Sequence changes in a minibinder against ribosomal protein bS20

The target is small ribosomal subunit protein bS20, from the PVC group of bacteria.

Target sequence: MPNIKSAEKRARQSIKRRANNRAVLSKVSTQRRKAFEGVVKGADPAAAAKVMAEYVSTLDKAAKRGIIKRNTADRRKARMAQRLASISQ

Starting binder sequence: GEEEEEEKEEIRKLEIAIKTLKKALEEMKKEGNASPSTIEFFEVFIKYLEAQLARLKAKLAQQ

Here is the predicted structure of the unmutated complex.
Amino acid sequence: MPNIKSAEKRARQSIKRRANNRAVLSKVSTQRRKAFEGVVKGADPAAAAKVMAEYVSTLDKAAKRGIIKRNTADRRKARMAQRLASISQ
Amino acid sequence: GEEEEEEKEEIRKLEIAIKTLKKALEEMKKEGNASPSTIEFFEVFIKYLEAQLARLKAKLAQQ
Repeated sequence: MPNIKSAEKRARQSIKRRANNRAVLSKVSTQRRKAFEGVVKGADPAAAAKVMAEYVSTLDKAAKRGIIKRNTADRRKARMAQRLASISQ
Repeated sequence: GEEEEEEKEEIRKLEIAIKTLKKALEEMKKEGNASPSTIEFFEVFIKYLEAQLARLKAKLAQQ
């Protein structure tokens, strides 16, 4: 039954990879919300700037790891820039 | 008053944040290892923060 053990290994690796990907995507979503809300609120601009930098770093790291495509990371940075531009003027 | 002092502190924090981001952006450009989209994002973000700083300073000057 060697093919059964190989299939079980691939199933475990797939489950682990999907869980990791969901965790990274959840972190991205949480950071995006916190970064934008912190900037809009304006109560602590240094903290808001830090959270925004962390969001961009997380996107770039996820793209390097292949968890998200480079084009996805680029579009999300561009979209955040558009949101900032629309509320500043 | 308390509101005026909070606004002055907010201005100081924002000035520091802008200076820090500008320094970090210049280092990214020198090293050449940051993606163009990251550089462009921070250029926009710094402009946003500068606009907020100007707005806060104008508000304080009207008091």

All structures and all effects on binding described here are computed predictions, with no measurements behind them.

Each variant is compared with the parent sequence, meaning the best design so far, initially the starting binder. The first mutation is F41W, in the binder's second helix, where Phe41 lies against target Met52, Val56, Lys77, Met80, Ala81 and Leu84. The change is predicted to be severely damaging. Trp41 hydrogen bonds to the backbone of Lys77 but loses Met52, Val56 and Leu84, and binder Val44 loses Ala81. Binder Ser35 gains a hydrogen bond to target Asp60. The larger ring probably fits this hydrophobic patch poorly, and the added hydrogen bonds do not appear to compensate.

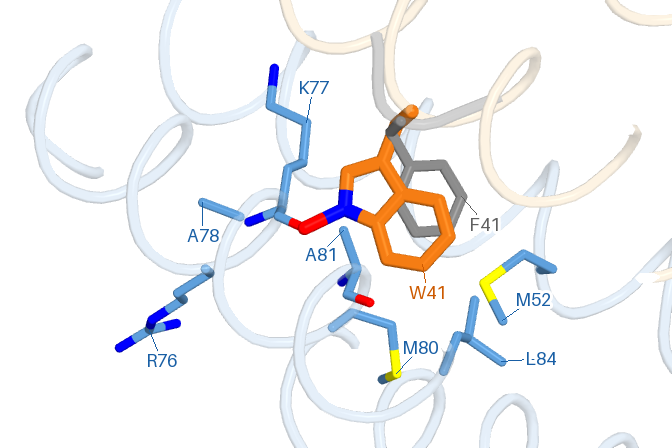
F41W, with the old side chain in gray, the new one in orange and target residues, including Met52, Lys77, Met80, Ala81 and Leu84, in blue. Only one of the repeated predictions is pictured each time, with dashes for its possible hydrogen bonds; a bond that most other predictions lack is treated as absent in the text.

One turn along the same helix, F45N replaces a phenylalanine that contacts target Val39, Ala49, Met52 and Leu84. This variant is predicted to be highly damaging. Asn45 retains only Leu84, while binder Phe41 loses Leu84 and binder Tyr48 loses Val39, although the first helix picks up contacts with target Pro45 and Ala46. A short, polar amide seems unable to fill the nonpolar space left by the ring.

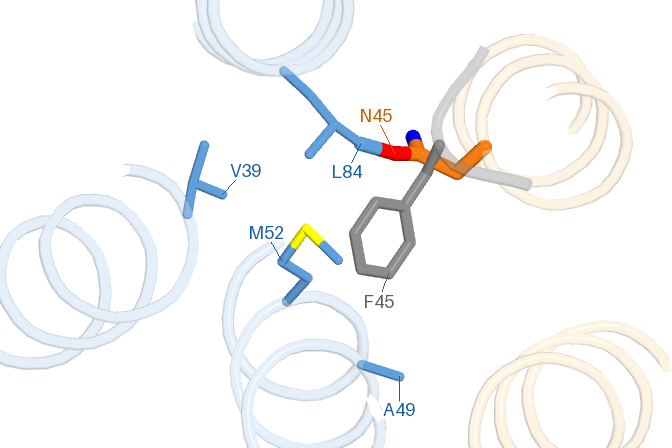
F45N among target Val39, Ala49, Met52 and Leu84.

In the binder's first helix, K13I changes a lysine that only grazes target Asp44, Pro45 and Ala46. The predicted effect is severely damaging. Ile13 has just a marginal contact with Ala46. Losing a positive charge near the acidic Asp44 might contribute, but such light contacts do not explain the size of the effect.

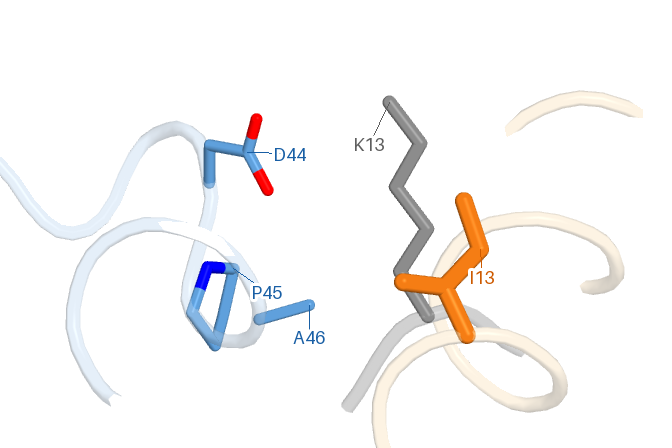
K13I beside target Asp44, Pro45 and Ala46.

T38M alters a residue near the start of the second helix, where binder Thr38 rests against target Val56 and hydrogen bonds to Asp60 and Lys77. Methionine here is predicted to be very damaging. Its placement is too uncertain for new contacts to be described. It lacks threonine's hydroxyl group, however, so the loss of those hydrogen bonds is a plausible cause, perhaps along with its extra length.

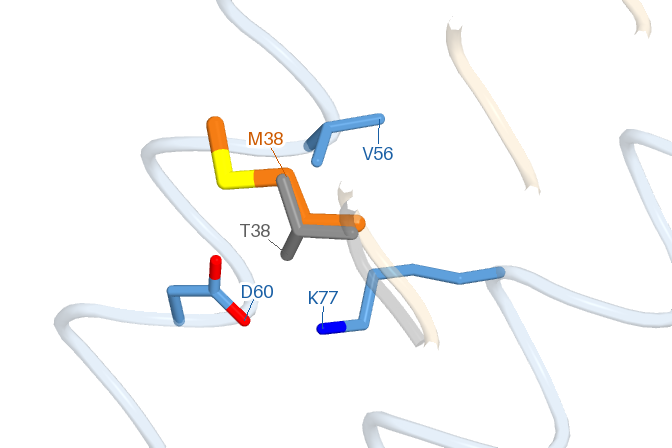
T38M with target Val56, Asp60 and Lys77.

The variant L14M changes a first-helix leucine that leans on target Pro45. It is predicted to be tolerated, with essentially no change, and the parent sequence stays as it is. Met14 meets the same proline, suggesting that either flexible hydrophobic side chain can cover its ring.

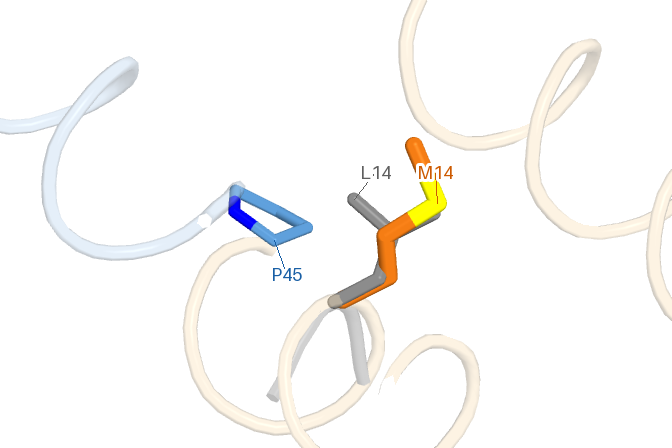
L14M next to target Pro45.

Farther along that helix, L21M replaces a leucine that just brushes target Ala49. This mutation is also predicted to be tolerated without benefit, and it is not carried forward. Met21 makes fuller contact with Ala49, but a closer approach to one small methyl group apparently adds little.

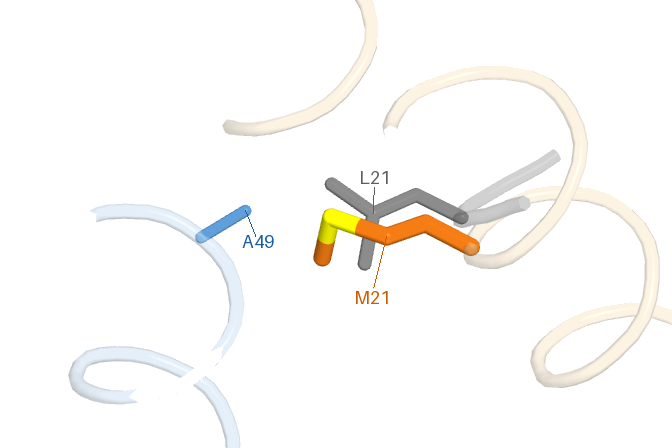
L21M next to target Ala49.

L14I exchanges binder Leu14, still in contact with target Pro45, for its isomer. The exchange is predicted to be damaging. Ile14 continues to touch Pro45, so the contacts alone do not account for the result. Unlike leucine and methionine, isoleucine branches right beside the backbone, which may suit the helix or its local packing less well.

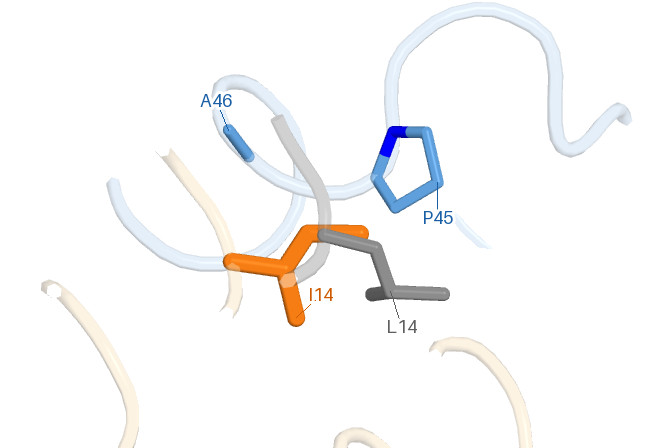
L14I with target Pro45 and Ala46.

F42Y adds a hydroxyl group to a ring in the binder's second helix that sits against target Ala53 and Val56. The mutation is predicted to be advantageous, and this variant becomes the parent sequence. Tyr42 only skims those same residues, so the gain is not explained by closer contact. One possibility is that a more polar ring suits a partly exposed position at the edge of the interface.

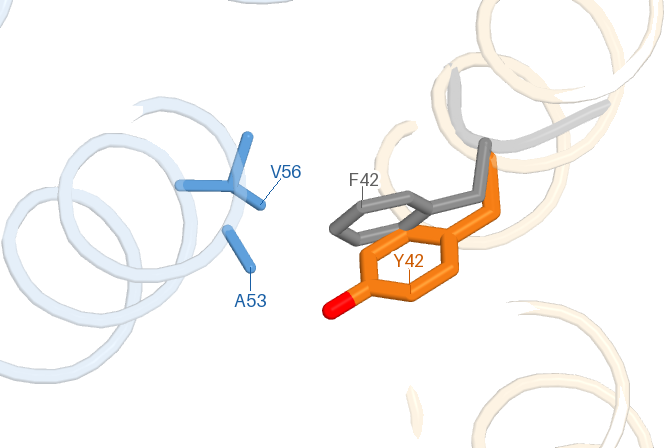
F42Y beside target Ala53 and Val56.

With Tyr42 in place, A17I enlarges a first-helix alanine that contacts target Ala46. The variant is predicted to be damaging. Ile17 loses that contact and makes only a glancing one with target Ala49, while binder Phe45 loses target Val39. The extra bulk may shift the binder enough to disturb contacts on its other helix.

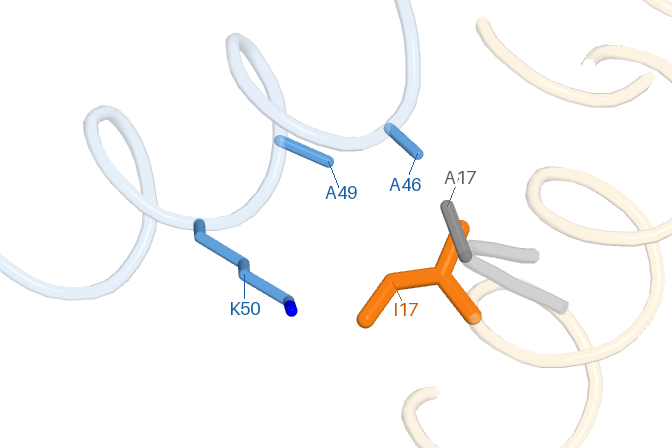
A17I near target Ala46, Ala49 and Lys50.

In the second helix, Y48H replaces a tyrosine lying across target Val39, Leu84, Ile87 and Ser88. Histidine is predicted to be tolerated, leaving binding about the same, so the parent sequence keeps Tyr48. His48 gives up Leu84, retains the other contacts and adds a hydrogen bond to Ser88. The polar interaction may offset the lost hydrophobic contact.

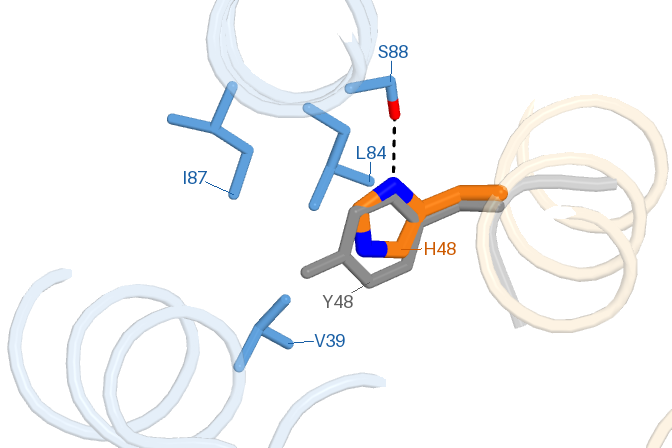
Y48H among target Val39, Leu84, Ile87 and Ser88.

Toward the end of that helix, R55N shortens an arginine that lightly touches target Ser88 and Gln89 in the current parent sequence. The prediction is that this is tolerated but brings no gain, and it is not kept. Asn55 has no consistent contact with the target, which suggests that the arginine contributes little.

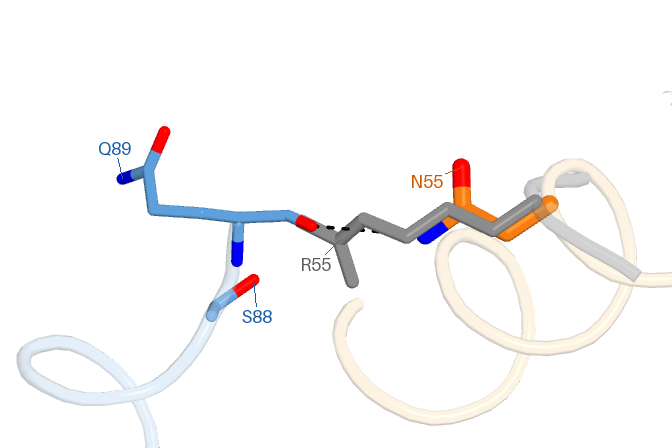
R55N near target Ser88 and Gln89.

A17L places leucine at binder position 17, where alanine meets target Ala46. It is predicted to be damaging. Leu17 reaches target Pro45, Ala46 and Ala49, showing that a wider set of contacts need not mean a better design. Since both isoleucine and leucine fare worse than alanine, the likely inference is that a small residue lets the two proteins sit together more comfortably.

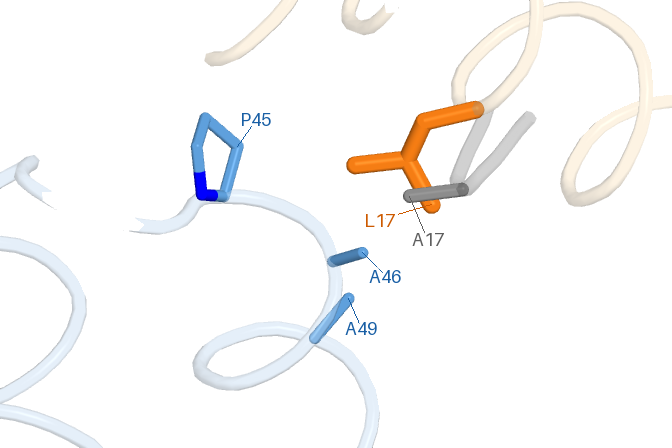
A17L with target Pro45, Ala46 and Ala49.

F45P puts proline in the middle of the second helix, replacing the ring that contacts target Val39, Ala49, Met52 and Leu84. This is predicted to be severely damaging. No reliable placement emerges for the new residue, so any explanation rests on general chemistry. Proline removes the large hydrophobic side chain and cannot donate a backbone hydrogen bond, so it probably distorts the helix as well.

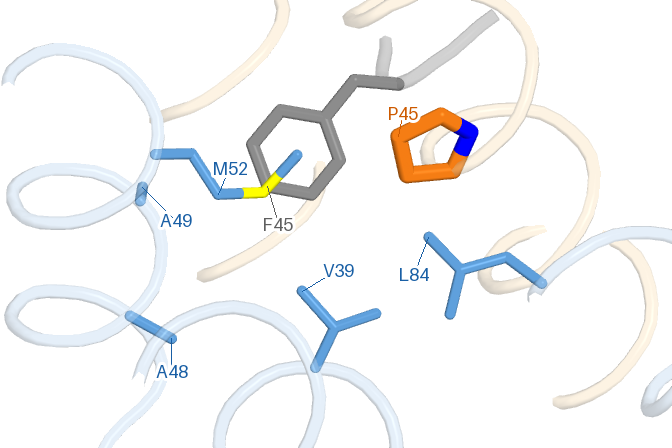
F45P with target Val39, Ala48, Ala49, Met52 and Leu84.

F45Q substitutes glutamine for the same binder phenylalanine, in its nonpolar setting of target Val39, Ala49, Met52 and Leu84. The result is again predicted to be highly damaging. Gln45 touches Leu84 and hydrogen bonds to the backbone of Ala49, while binder Phe41 loses Leu84 and binder Tyr48 loses target Ile87. Taken together, the asparagine, proline and glutamine variants suggest that this position needs hydrophobic bulk, which may also keep its neighbors seated.

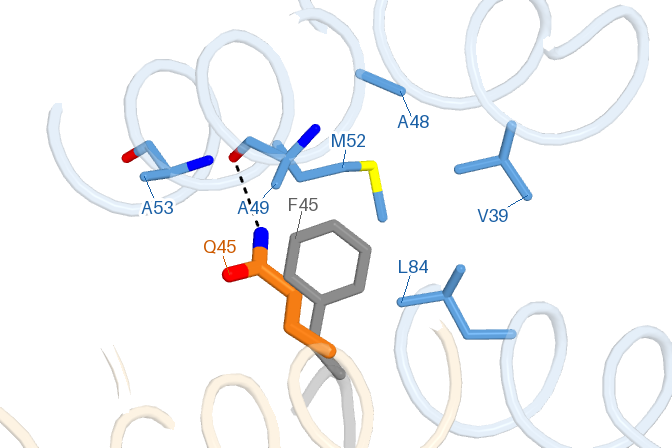
F45Q among target Val39, Ala48, Ala49, Met52, Ala53 and Leu84.

At the start of the second helix, S37Q lengthens a serine that nestles against target Asp74 and Lys77 and hydrogen bonds to both. Glutamine is predicted to be very damaging here. Gln37 still touches both residues but forms neither hydrogen bond. Being polar is apparently not enough, as the longer side chain probably carries its amide beyond the spot where the serine hydroxyl meets these charged partners.

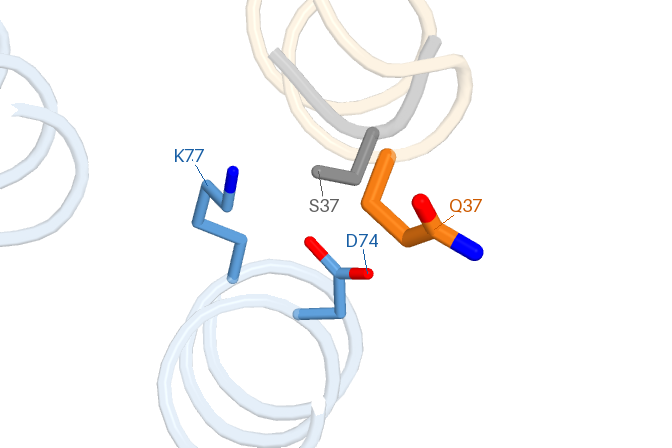
S37Q beside target Asp74 and Lys77.

F41L changes binder Phe41, which in the current parent sequence contacts target Met52, Val56, Met80, Ala81 and Leu84. This mutation is predicted to be advantageous and joins F42Y in the parent sequence. Leu41 lies against Met52, Lys77, Met80 and Ala81, and binder Val44 now reaches target Leu84 and Ala85. The hydrogen bonds from binder Ser37 to target Lys77 and from binder Thr38 to target Asp60 are lost. The smaller side chain may let the helix settle more closely around Val44, a reading that also fits the loss of Val44's contact with the bulkier tryptophan at position 41.

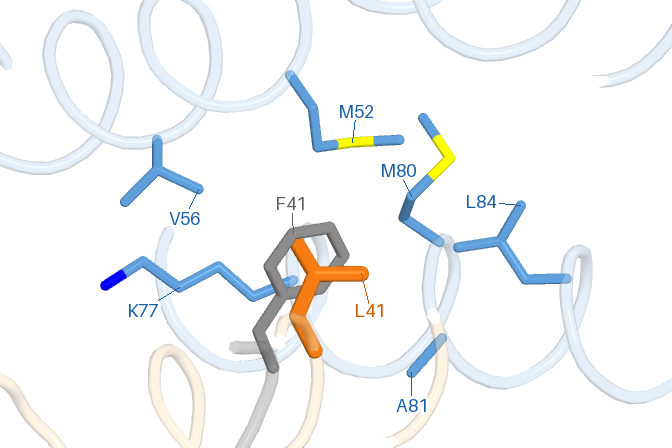
F41L among target Met52, Val56, Lys77, Met80, Ala81 and Leu84.

The best design overall is F41L/F42Y. It is predicted to bind far better than the starting binder, and its interface is modelled with confidence.

Final binder sequence: GEEEEEEKEEIRKLEIAIKTLKKALEEMKKEGNASPSTIELYEVFIKYLEAQLARLKAKLAQQ

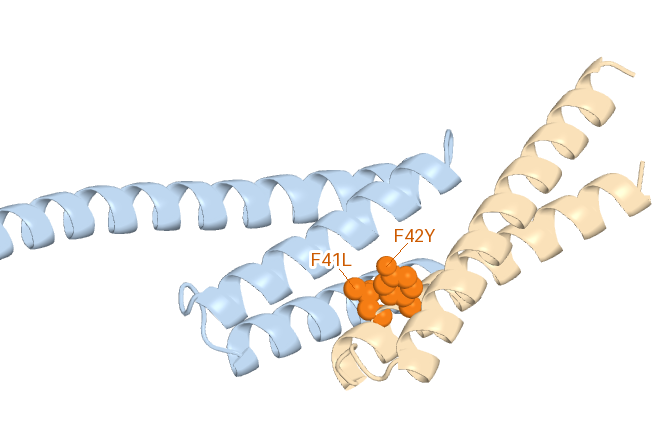
The whole final complex, with the target in pale blue, the binder in pale orange and the F41L/F42Y side chains as orange spheres.

The predictions favor a binder whose second helix presents a hydrophobic face to the target's helices. At its center, binder Phe45 covers target Val39, Ala49, Met52 and Leu84, and polar amides or proline there are strongly disfavored. Binder position 41, facing target Met52, Met80 and Ala81, does best with a medium-sized hydrophobic residue: leucine is preferred to phenylalanine, and tryptophan is one to avoid. Binder Val44 extends this face over target Ala81, Leu84 and Ala85. Around it, the binder does better with tyrosine than phenylalanine at position 42, and accepts tyrosine or histidine at 48 and arginine or asparagine at 55.

Near target Asp74 and Lys77, the predictions favor short hydroxyl-bearing side chains. Binder Ser35, Ser37 and Thr38 supply the hydrogen bonds, and the longer replacements tried at 37 and 38 are very costly. On the binder's first helix, which faces target Pro45 and Ala49, the favored pattern is lysine over isoleucine at 13, leucine or methionine at 14 and 21, and a small alanine at 17, avoiding isoleucine at 14 and bulky side chains at 17.